# A nanobody against the enamine deaminase RidA

The target is RidA from Pseudomonadota: MSEFMVNFIAFNESRDTCQMVLVEGPWDGDIEDHLRGLQDRMFGCLNAALDGQLAAQFPEAKGLNVLIRIDCYDVPRDEVEAFFGRFTDGIAAMSDYSAAGSPYVCQFLFEISFDTVADA

The starting nanobody, numbered sequentially along its chain, is: QLQLVESGGGLVQAGGSLRLSCTASGSPFFMGWFRQGPGKEREFVAVIIVLTSGTYYVDSVKGRFTISRDNAKNTLYLQMNSLKSEDTAVYYCAALPDSPDDSTLYWGKGTRVTVSS

The two are predicted to dock like this:
Amino acid sequence: MSEFMVNFIAFNESRDTCQMVLVEGPWDGDIEDHLRGLQDRMFGCLNAALDGQLAAQFPEAKGLNVLIRIDCYDVPRDEVEAFFGRFTDGIAAMSDYSAAGSPYVCQFLFEISFDTVADA
Amino acid sequence: QLQLVESGGGLVQAGGSLRLSCTASGSPFFMGWFRQGPGKEREFVAVIIVLTSGTYYVDSVKGRFTISRDNAKNTLYLQMNSLKSEDTAVYYCAALPDSPDDSTLYWGKGTRVTVSS
């Protein structure tokens, strides 16, 4: 059974956006393996949002924007950021991952951040 | 700015196999296969991400179709086994360039696959 693997779900203050938050890192020195794992988690989140799994677990998310947010710690920033940009460009170009007409998702949004936790 | 040339389509009996090929000019970030059946919208079939060699498939083809790539020839393959009548479609190769300046998904002209019962 395929399950989406998020670290937590959060809603913004205006409650029009459900955030699927992935915490990534530290990496083990194998960039290709790390990026493949990130790829799999992001596809899992996209599919779970579109097929209603997210809304089944979190009914408040139904019909909202879905933000897939990657919070990175101790990873190679240049490589991960470049991959993220190209990956999200590819997703945006595929009509299969368009939220148009979905009863579960208004639109997908993507964000990535690096090493922003205050304890550093 | 990728150019994509597909080949390998044809007529095949249900339960049979075909292998599609797509040669790219340029450097893709990912390459994939899409298909459009009669009277239907184009749908995703499979993708390979060049950097990771990671693959992803639509559920309806898992276990029957295999996407692969020959890096030296810049050629994408789709091995299609255990073909069913519902696999009848025009199959399109698609690719996203490995250039951050170009977010266009480029498409081949398509190759027709007909599965007869």
């Amino acid at each position: 059974m395929s399950e989406f693997m998020v670290n937590f779900i959060a809603f913004n203050e205006s409650r029009d956006t459900c955030q699927m938050v992935l915490v990534e890192g530290p990496w083990d020195g194998d960039i290709e393996d790390h990026l493949r794992g990130l790829q799999d988690r992001m596809f899992g989140c996209l599919n779970a949002a579109l097929d209603g799994q997210l809304a089944a677990q979190f009914p408040e998310a139904k019909g909202l924007n879905v933000l897939i947010r990657i919070d990175c710690y101790d990873v190679p920033r240049d490589e991960v950021e470049a991959f993220f940009g190209r990956f999200t460009d590819g997703i945006a170009a595929m009509s299969d991952y368009s939220a148009a007409g979905s009863p579960y998702v208004c639109q997908f949004l993507f964000e990535i951040s690096f090493d922003t936790v205050a304890d550093a | 700015q990728l150019q994509l040339v597909e080949s390998g389509g044809g007529l095949v009996q249900a339960g049979g196999s075909l292998r599609l090929s797509c040669t790219a000019s340029g450097s893709p970030f990912f390459m994939g296969w899409f298909r459009q059946g009669p009277g239907k919208e184009r749908e995703f079939v499979a993708v390979i991400i060049v950097l990771t060699s990671g693959t992803y498939y639509v559920d309806s083809v898992k276990g029957r179709f295999t996407i692969s790539r020959d890096n030296a020839k810049n050629t994408l393959y789709l091995q299609m086994n255990s073909l069913k009548s519902e696999d009848t479609a025009v199959y399109y190769c698609a690719a996203l360039p490995d250039s951050p300046d170009d977010s266009t998904l480029y498409w081949g002209k398509g190759t027709r696959v007909t599965v007869s019962s």

All structures and outcomes here are computed predictions, with no measurement behind them.

## The binding loops and the helices they face

Round 1. If we introduce G54S/P97S, we should see much looser predicted binding than in the starting design, our first template. Binder Gly54, in CDR2, grazes target Arg36 and Gln39, while Pro97, in CDR3, makes a backbone hydrogen bond to target Arg86. The variant cannot be placed reliably on RidA. Serine may crowd the first site or relax a loop that proline stiffens.

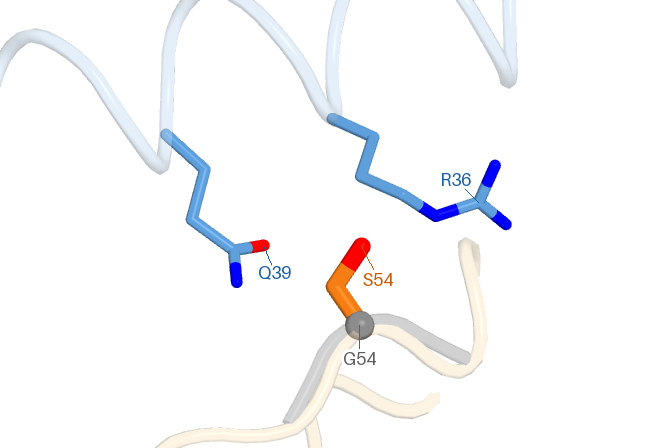
G54S laid onto the template's pose near target Arg36 and Gln39, with the old side chain gray, the new one orange and target residues blue. Throughout, dashed lines are the polar contacts of just the one model drawn; only those that persist from model to model count as bonds in the text.

Round 2. In silico, F30Y/Y56F should sharply lower affinity. Binder Phe30, in CDR1, rests on target Gly90 and Met94. Binder Tyr56, just past CDR2, lies against target Phe43 and hydrogen-bonds to Asn47. One ring gains a hydroxyl and the other loses one, and without a dependable pose neither can be singled out.

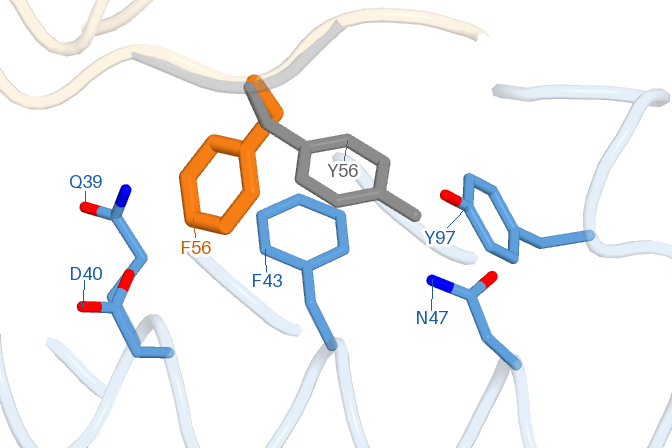
Y56F laid onto the template's pose, with target Phe43 and Asn47.

Round 3. The predicted effect of F30L/T52N on binding is strongly unfavorable. Besides removing the Phe30 ring, it replaces binder Thr52, which touches target Leu35 and hydrogen-bonds with Arg36 and Gln39. The new contacts are uncertain, but asparagine may fit this helix less well than compact, branched threonine.

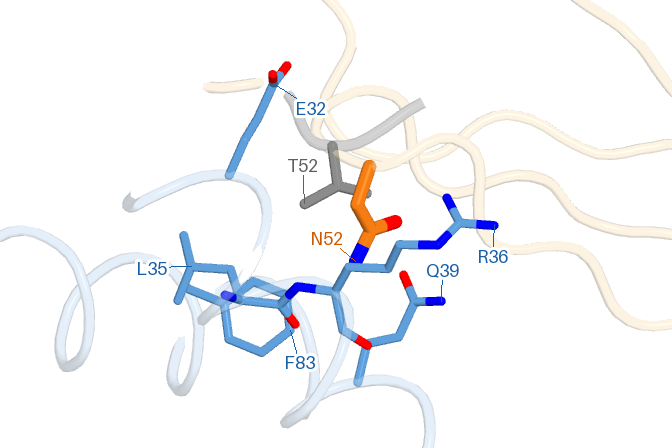
T52N beside target Leu35, Arg36 and Gln39.

Round 4. G54P/S103D is flagged for a large predicted loss of affinity. Binder Ser103 hydrogen-bonds to target Asp89, so aspartate there would bring two negative charges together. Proline could also strain the backbone at position 54. No credible pose emerges to distinguish these explanations.

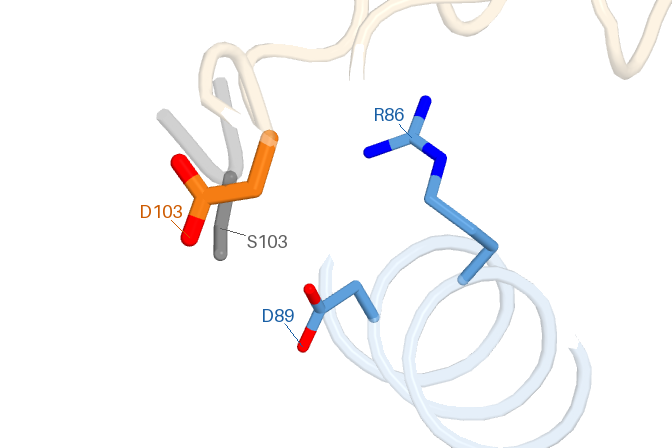
S103D beside target Arg86 and Asp89.

## Around target Arg86, Glu32 and Glu79

Round 5. For F30L/S99D, the computed verdict is stabilizing for binding, and the variant becomes the template. Binder Leu30 only brushes target Gly90, where phenylalanine covered Gly90 and Met94. Binder Asp99 keeps serine's backbone hydrogen bond to target Arg86. The contacts alone do not explain the gain, though a negative charge near arginine may help. Since F30L is tolerated here, T52N becomes the likelier cause of the loss in round 3.

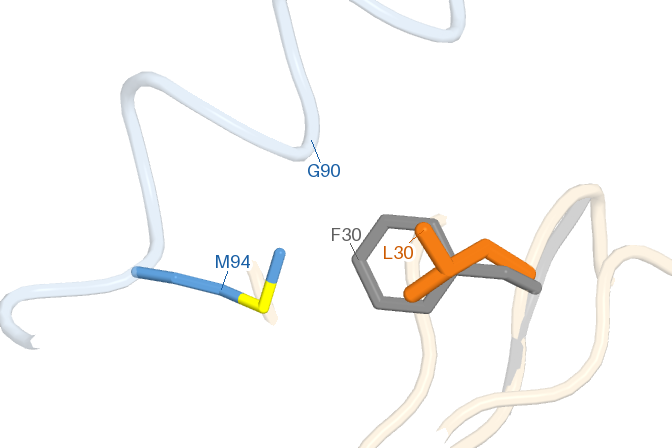
F30L beside target Gly90 and Met94.

Round 6. Introducing L51R/P100E gives tighter predicted binding, and both mutations are carried forward. Binder Leu51 only skims target Glu32, Leu35 and Phe83, whereas Arg51 forms salt bridges with Glu32 and Glu79. Binder Glu100, like the proline before it, hardly reaches target Arg86. Elsewhere, binder Phe34 and Arg42 now meet target Tyr97, and binder Ile49 meets target Phe43. A long, positive side chain between two acids is the most plausible source of the gain, although it is not tested alone.

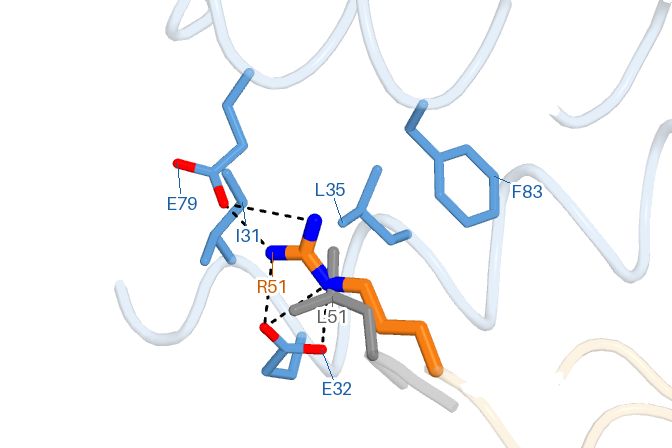
L51R among target Glu32, Leu35, Glu79 and Phe83.

## The aromatic surface around target Phe43

Round 7. In silico, I49T/D99K should greatly lower affinity. Binder Ile49, in CDR2, sits against target Gln39, Phe43, Phe83 and Phe87, a largely oily site that probably suits a threonine hydroxyl poorly. Binder Lys99 would also put a positive charge near target Arg86. Either could explain why no convincing complex is predicted.

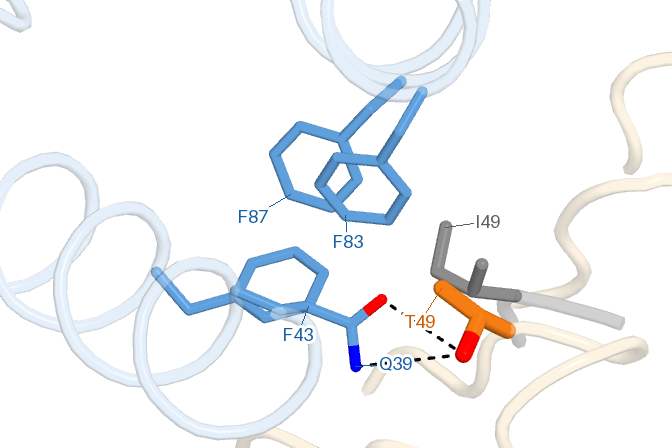
I49T among target Gln39, Phe43, Phe83 and Phe87.

Round 8. The modelled effect of I49V/Y56F on binding is favorable, making this the new template. Binder Val49 keeps all of isoleucine's partners. Binder Phe56 gives up tyrosine's hydrogen bond to the backbone of target Asn47, still lies against Phe43, Asn47 and Met94, and adds Leu46. A ring without a hydroxyl may settle better into this mostly nonpolar patch, though valine may share the credit. The loss in round 2 now points toward F30Y, albeit on a different template.

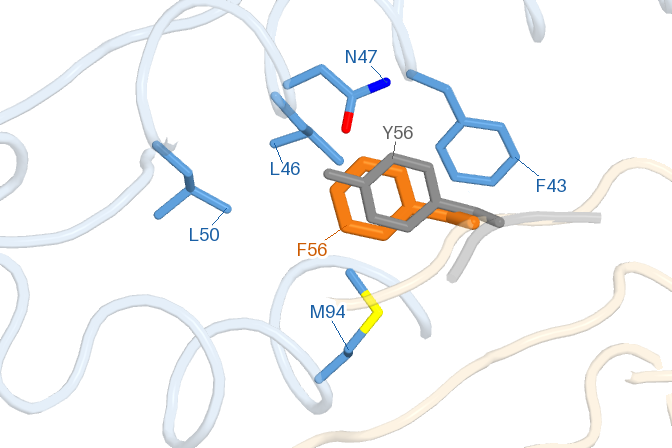
Y56F among target Phe43, Leu46, Asn47 and Met94.

Round 9. R51K/F56L raises a flag for a steep fall in predicted affinity, and its pose is unresolved. Lysine keeps the charge of binder Arg51 but may be unable to span target Glu32 and Glu79. Leucine keeps the oily character of binder Phe56 but offers no flat ring to target Phe43 and Leu46. Shape seems to matter at one or both sites.

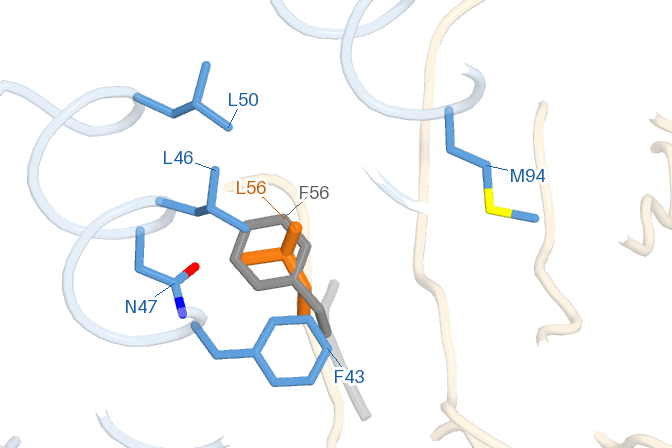
F56L among target Phe43, Leu46, Asn47 and Met94.

Round 10. The computed verdict on G54S/D99E is strongly destabilizing for binding. Binder Gly54 lightly touches target Gln39 and Phe43, and may leave little room for a side chain. Binder Asp99 bonds to target Arg86 through the backbone, and glutamate preserves its charge, so that contact suggests no obvious penalty. With no trustworthy pose, the cause stays open.

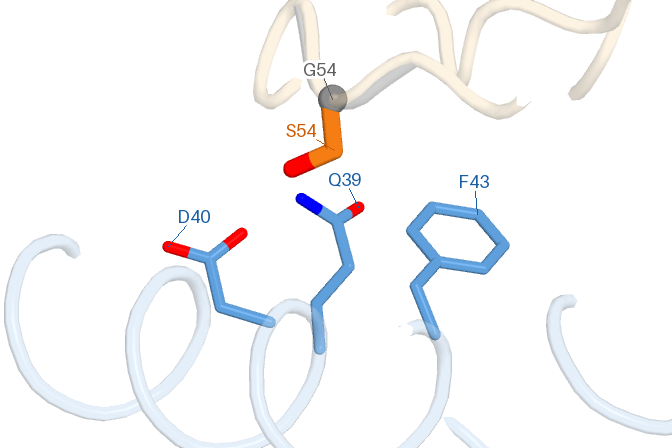
G54S laid onto the template's pose, with target Gln39, Asp40 and Phe43.

## Binder positions 29 and 56 and their surroundings

Round 11. If we introduce F29Q/V49I, we can expect far looser binding. Binder Phe29 nestles against target Phe83, Arg86 and Phe87, and binder Val49 shares both of those rings. The variant's contacts cannot be assigned. Because isoleucine served at position 49 in earlier templates, suspicion falls mainly on placing polar glutamine in an aromatic cluster.

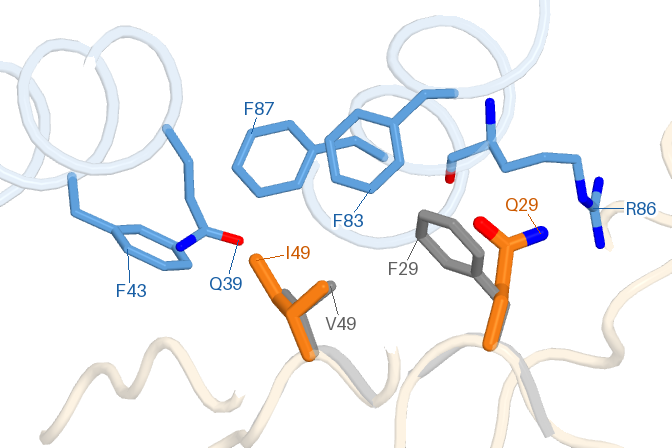
V49I and F29Q laid onto the template's pose, with target Phe43, Phe83, Arg86 and Phe87.

Round 12. In silico, F56S/L105W should reduce affinity severely. Serine is probably too small and polar to replace binder Phe56 against target Phe43, Leu46 and Met94. In CDR3, tryptophan may be too bulky where binder Leu105 meets target Ala93. Both readings rest on the template, since the variant has no reliable placement.

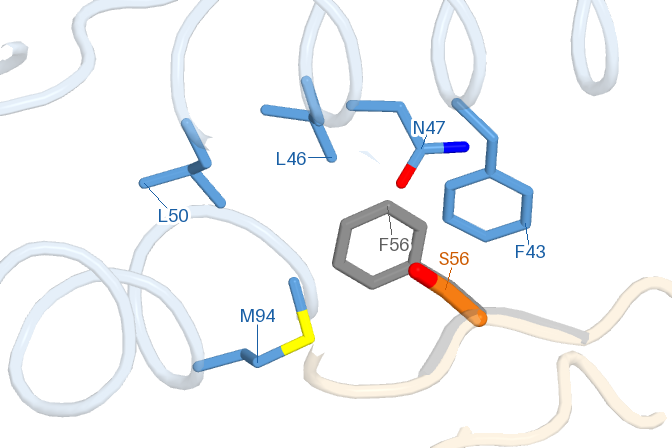
F56S laid onto the template's pose, with target Phe43, Leu46 and Met94.

Round 13. The predicted effect of F29Y/D98V on binding is highly unfavorable, and the pose is again uncertain. Tyrosine keeps the ring of binder Phe29 but could bury an unpaired hydroxyl beside target Phe83 and Phe87. Binder Asp98 has only glancing contact with target Arg86, yet valine there might remove a useful charge or reshape CDR3.

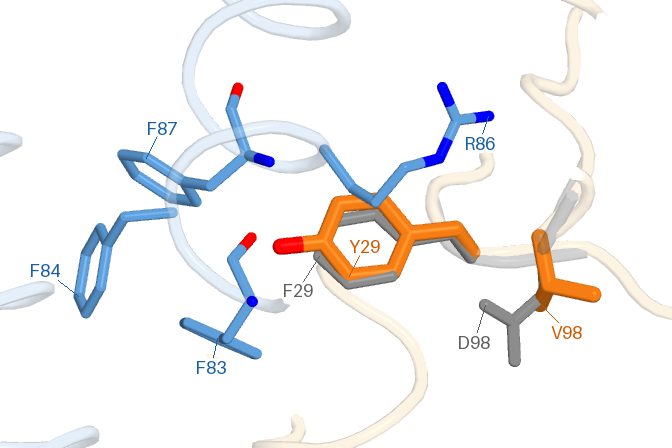
F29Y and D98V laid onto the template's pose, with target Phe83, Arg86 and Phe87.

Round 14. G54S/F56Y is flagged for a large loss of computed affinity. Here the new contacts can be read. Binder Ser54 presses on target Gln39 and Phe43, which glycine only grazed, while binder Tyr56 keeps target Phe43 and Asn47 but loses Leu46 and Met94. The serine, the ring hydroxyl or both may hold the ring away from its nonpolar partners. Added contact at one position need not improve the whole interface.

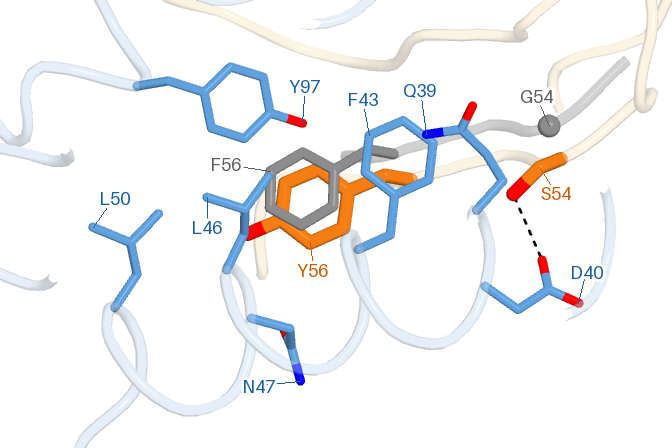
F56Y and G54S among target Gln39, Phe43, Leu46 and Asn47.

Round 15. For F29I/D98S, the modelled verdict is heavily destabilizing for binding, with no clear pose. Isoleucine is hydrophobic, but its branched shape may not match binder Phe29 against target Phe83 and Phe87. Binder Ser98 removes a negative charge near target Arg86. As in round 13, the two positions change together and their effects cannot be separated.

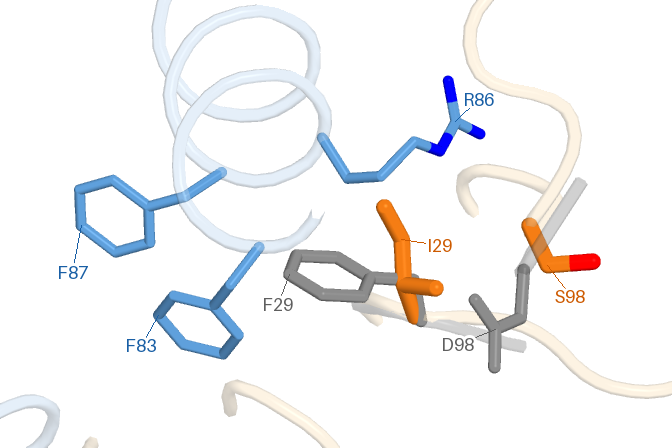
F29I and D98S laid onto the template's pose, with target Phe83, Arg86 and Phe87.

Round 16. Introducing F56Y/D99E gives much looser predicted binding. It returns a hydroxyl to the binder ring beside target Leu46 and lengthens the binder's acid near target Arg86. No dependable pose shows why such modest changes cost so much. Each also appears in a losing pair with G54S, so those earlier losses cannot be assigned to serine alone.

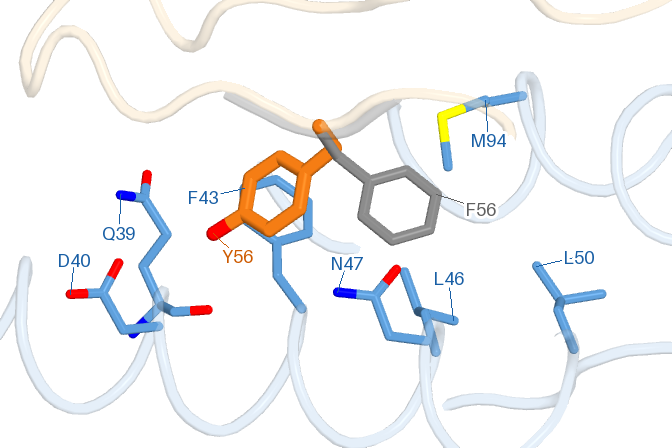
F56Y laid onto the template's pose, with target Phe43, Leu46, Asn47 and Met94.

## The interface as a whole

The best design is the template from round 8, carrying F30L/I49V/L51R/Y56F/S99D/P100E. It is predicted to bind far better than the start, with moderate confidence in its modelled interface.

Its sequence is: QLQLVESGGGLVQAGGSLRLSCTASGSPFLMGWFRQGPGKEREFVAVIVVRTSGTFYVDSVKGRFTISRDNAKNTLYLQMNSLKSEDTAVYYCAALPDDEDDSTLYWGKGTRVTVSS

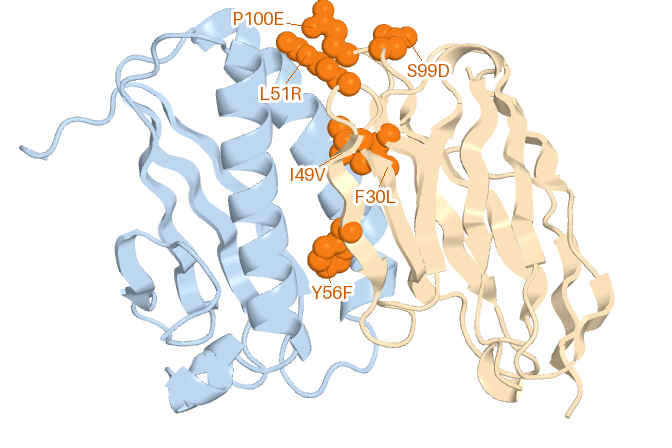
The whole final complex, with the target pale blue, the binder pale orange and side chains that differ from the start as orange spheres.

The predictions favor a binder that covers RidA's helices with a closely fitted hydrophobic center. Binder Phe29 and a branched, nonpolar residue at 49, here valine, share target Phe83 and Phe87. Binder Phe56 offers a plain aromatic ring to target Phe43, Leu46 and Met94. Binder Phe34, Phe44 and Trp107, never varied, extend this surface across target Met94 and Tyr97.

Around that center, the predictions favor complementary charges and small hydrogen-bonding groups. Binder Arg51 pairs with target Glu32 and Glu79, and an acidic CDR3 containing Asp99 holds target Arg86 through backbone hydrogen bonds. Binder Thr52 and Ser103 bond to target Gln39 and Asp89, respectively.

They disfavor polar residues at binder positions 29, 49 and 56, loss of either ring at 29 or 56, replacement of Gly54, and like charges beside target Arg86 or Asp89. Even lysine for Arg51 and glutamate for Asp99 occur only in much poorer variants. Because every mutation comes paired with another, each of these single-position preferences remains an inference.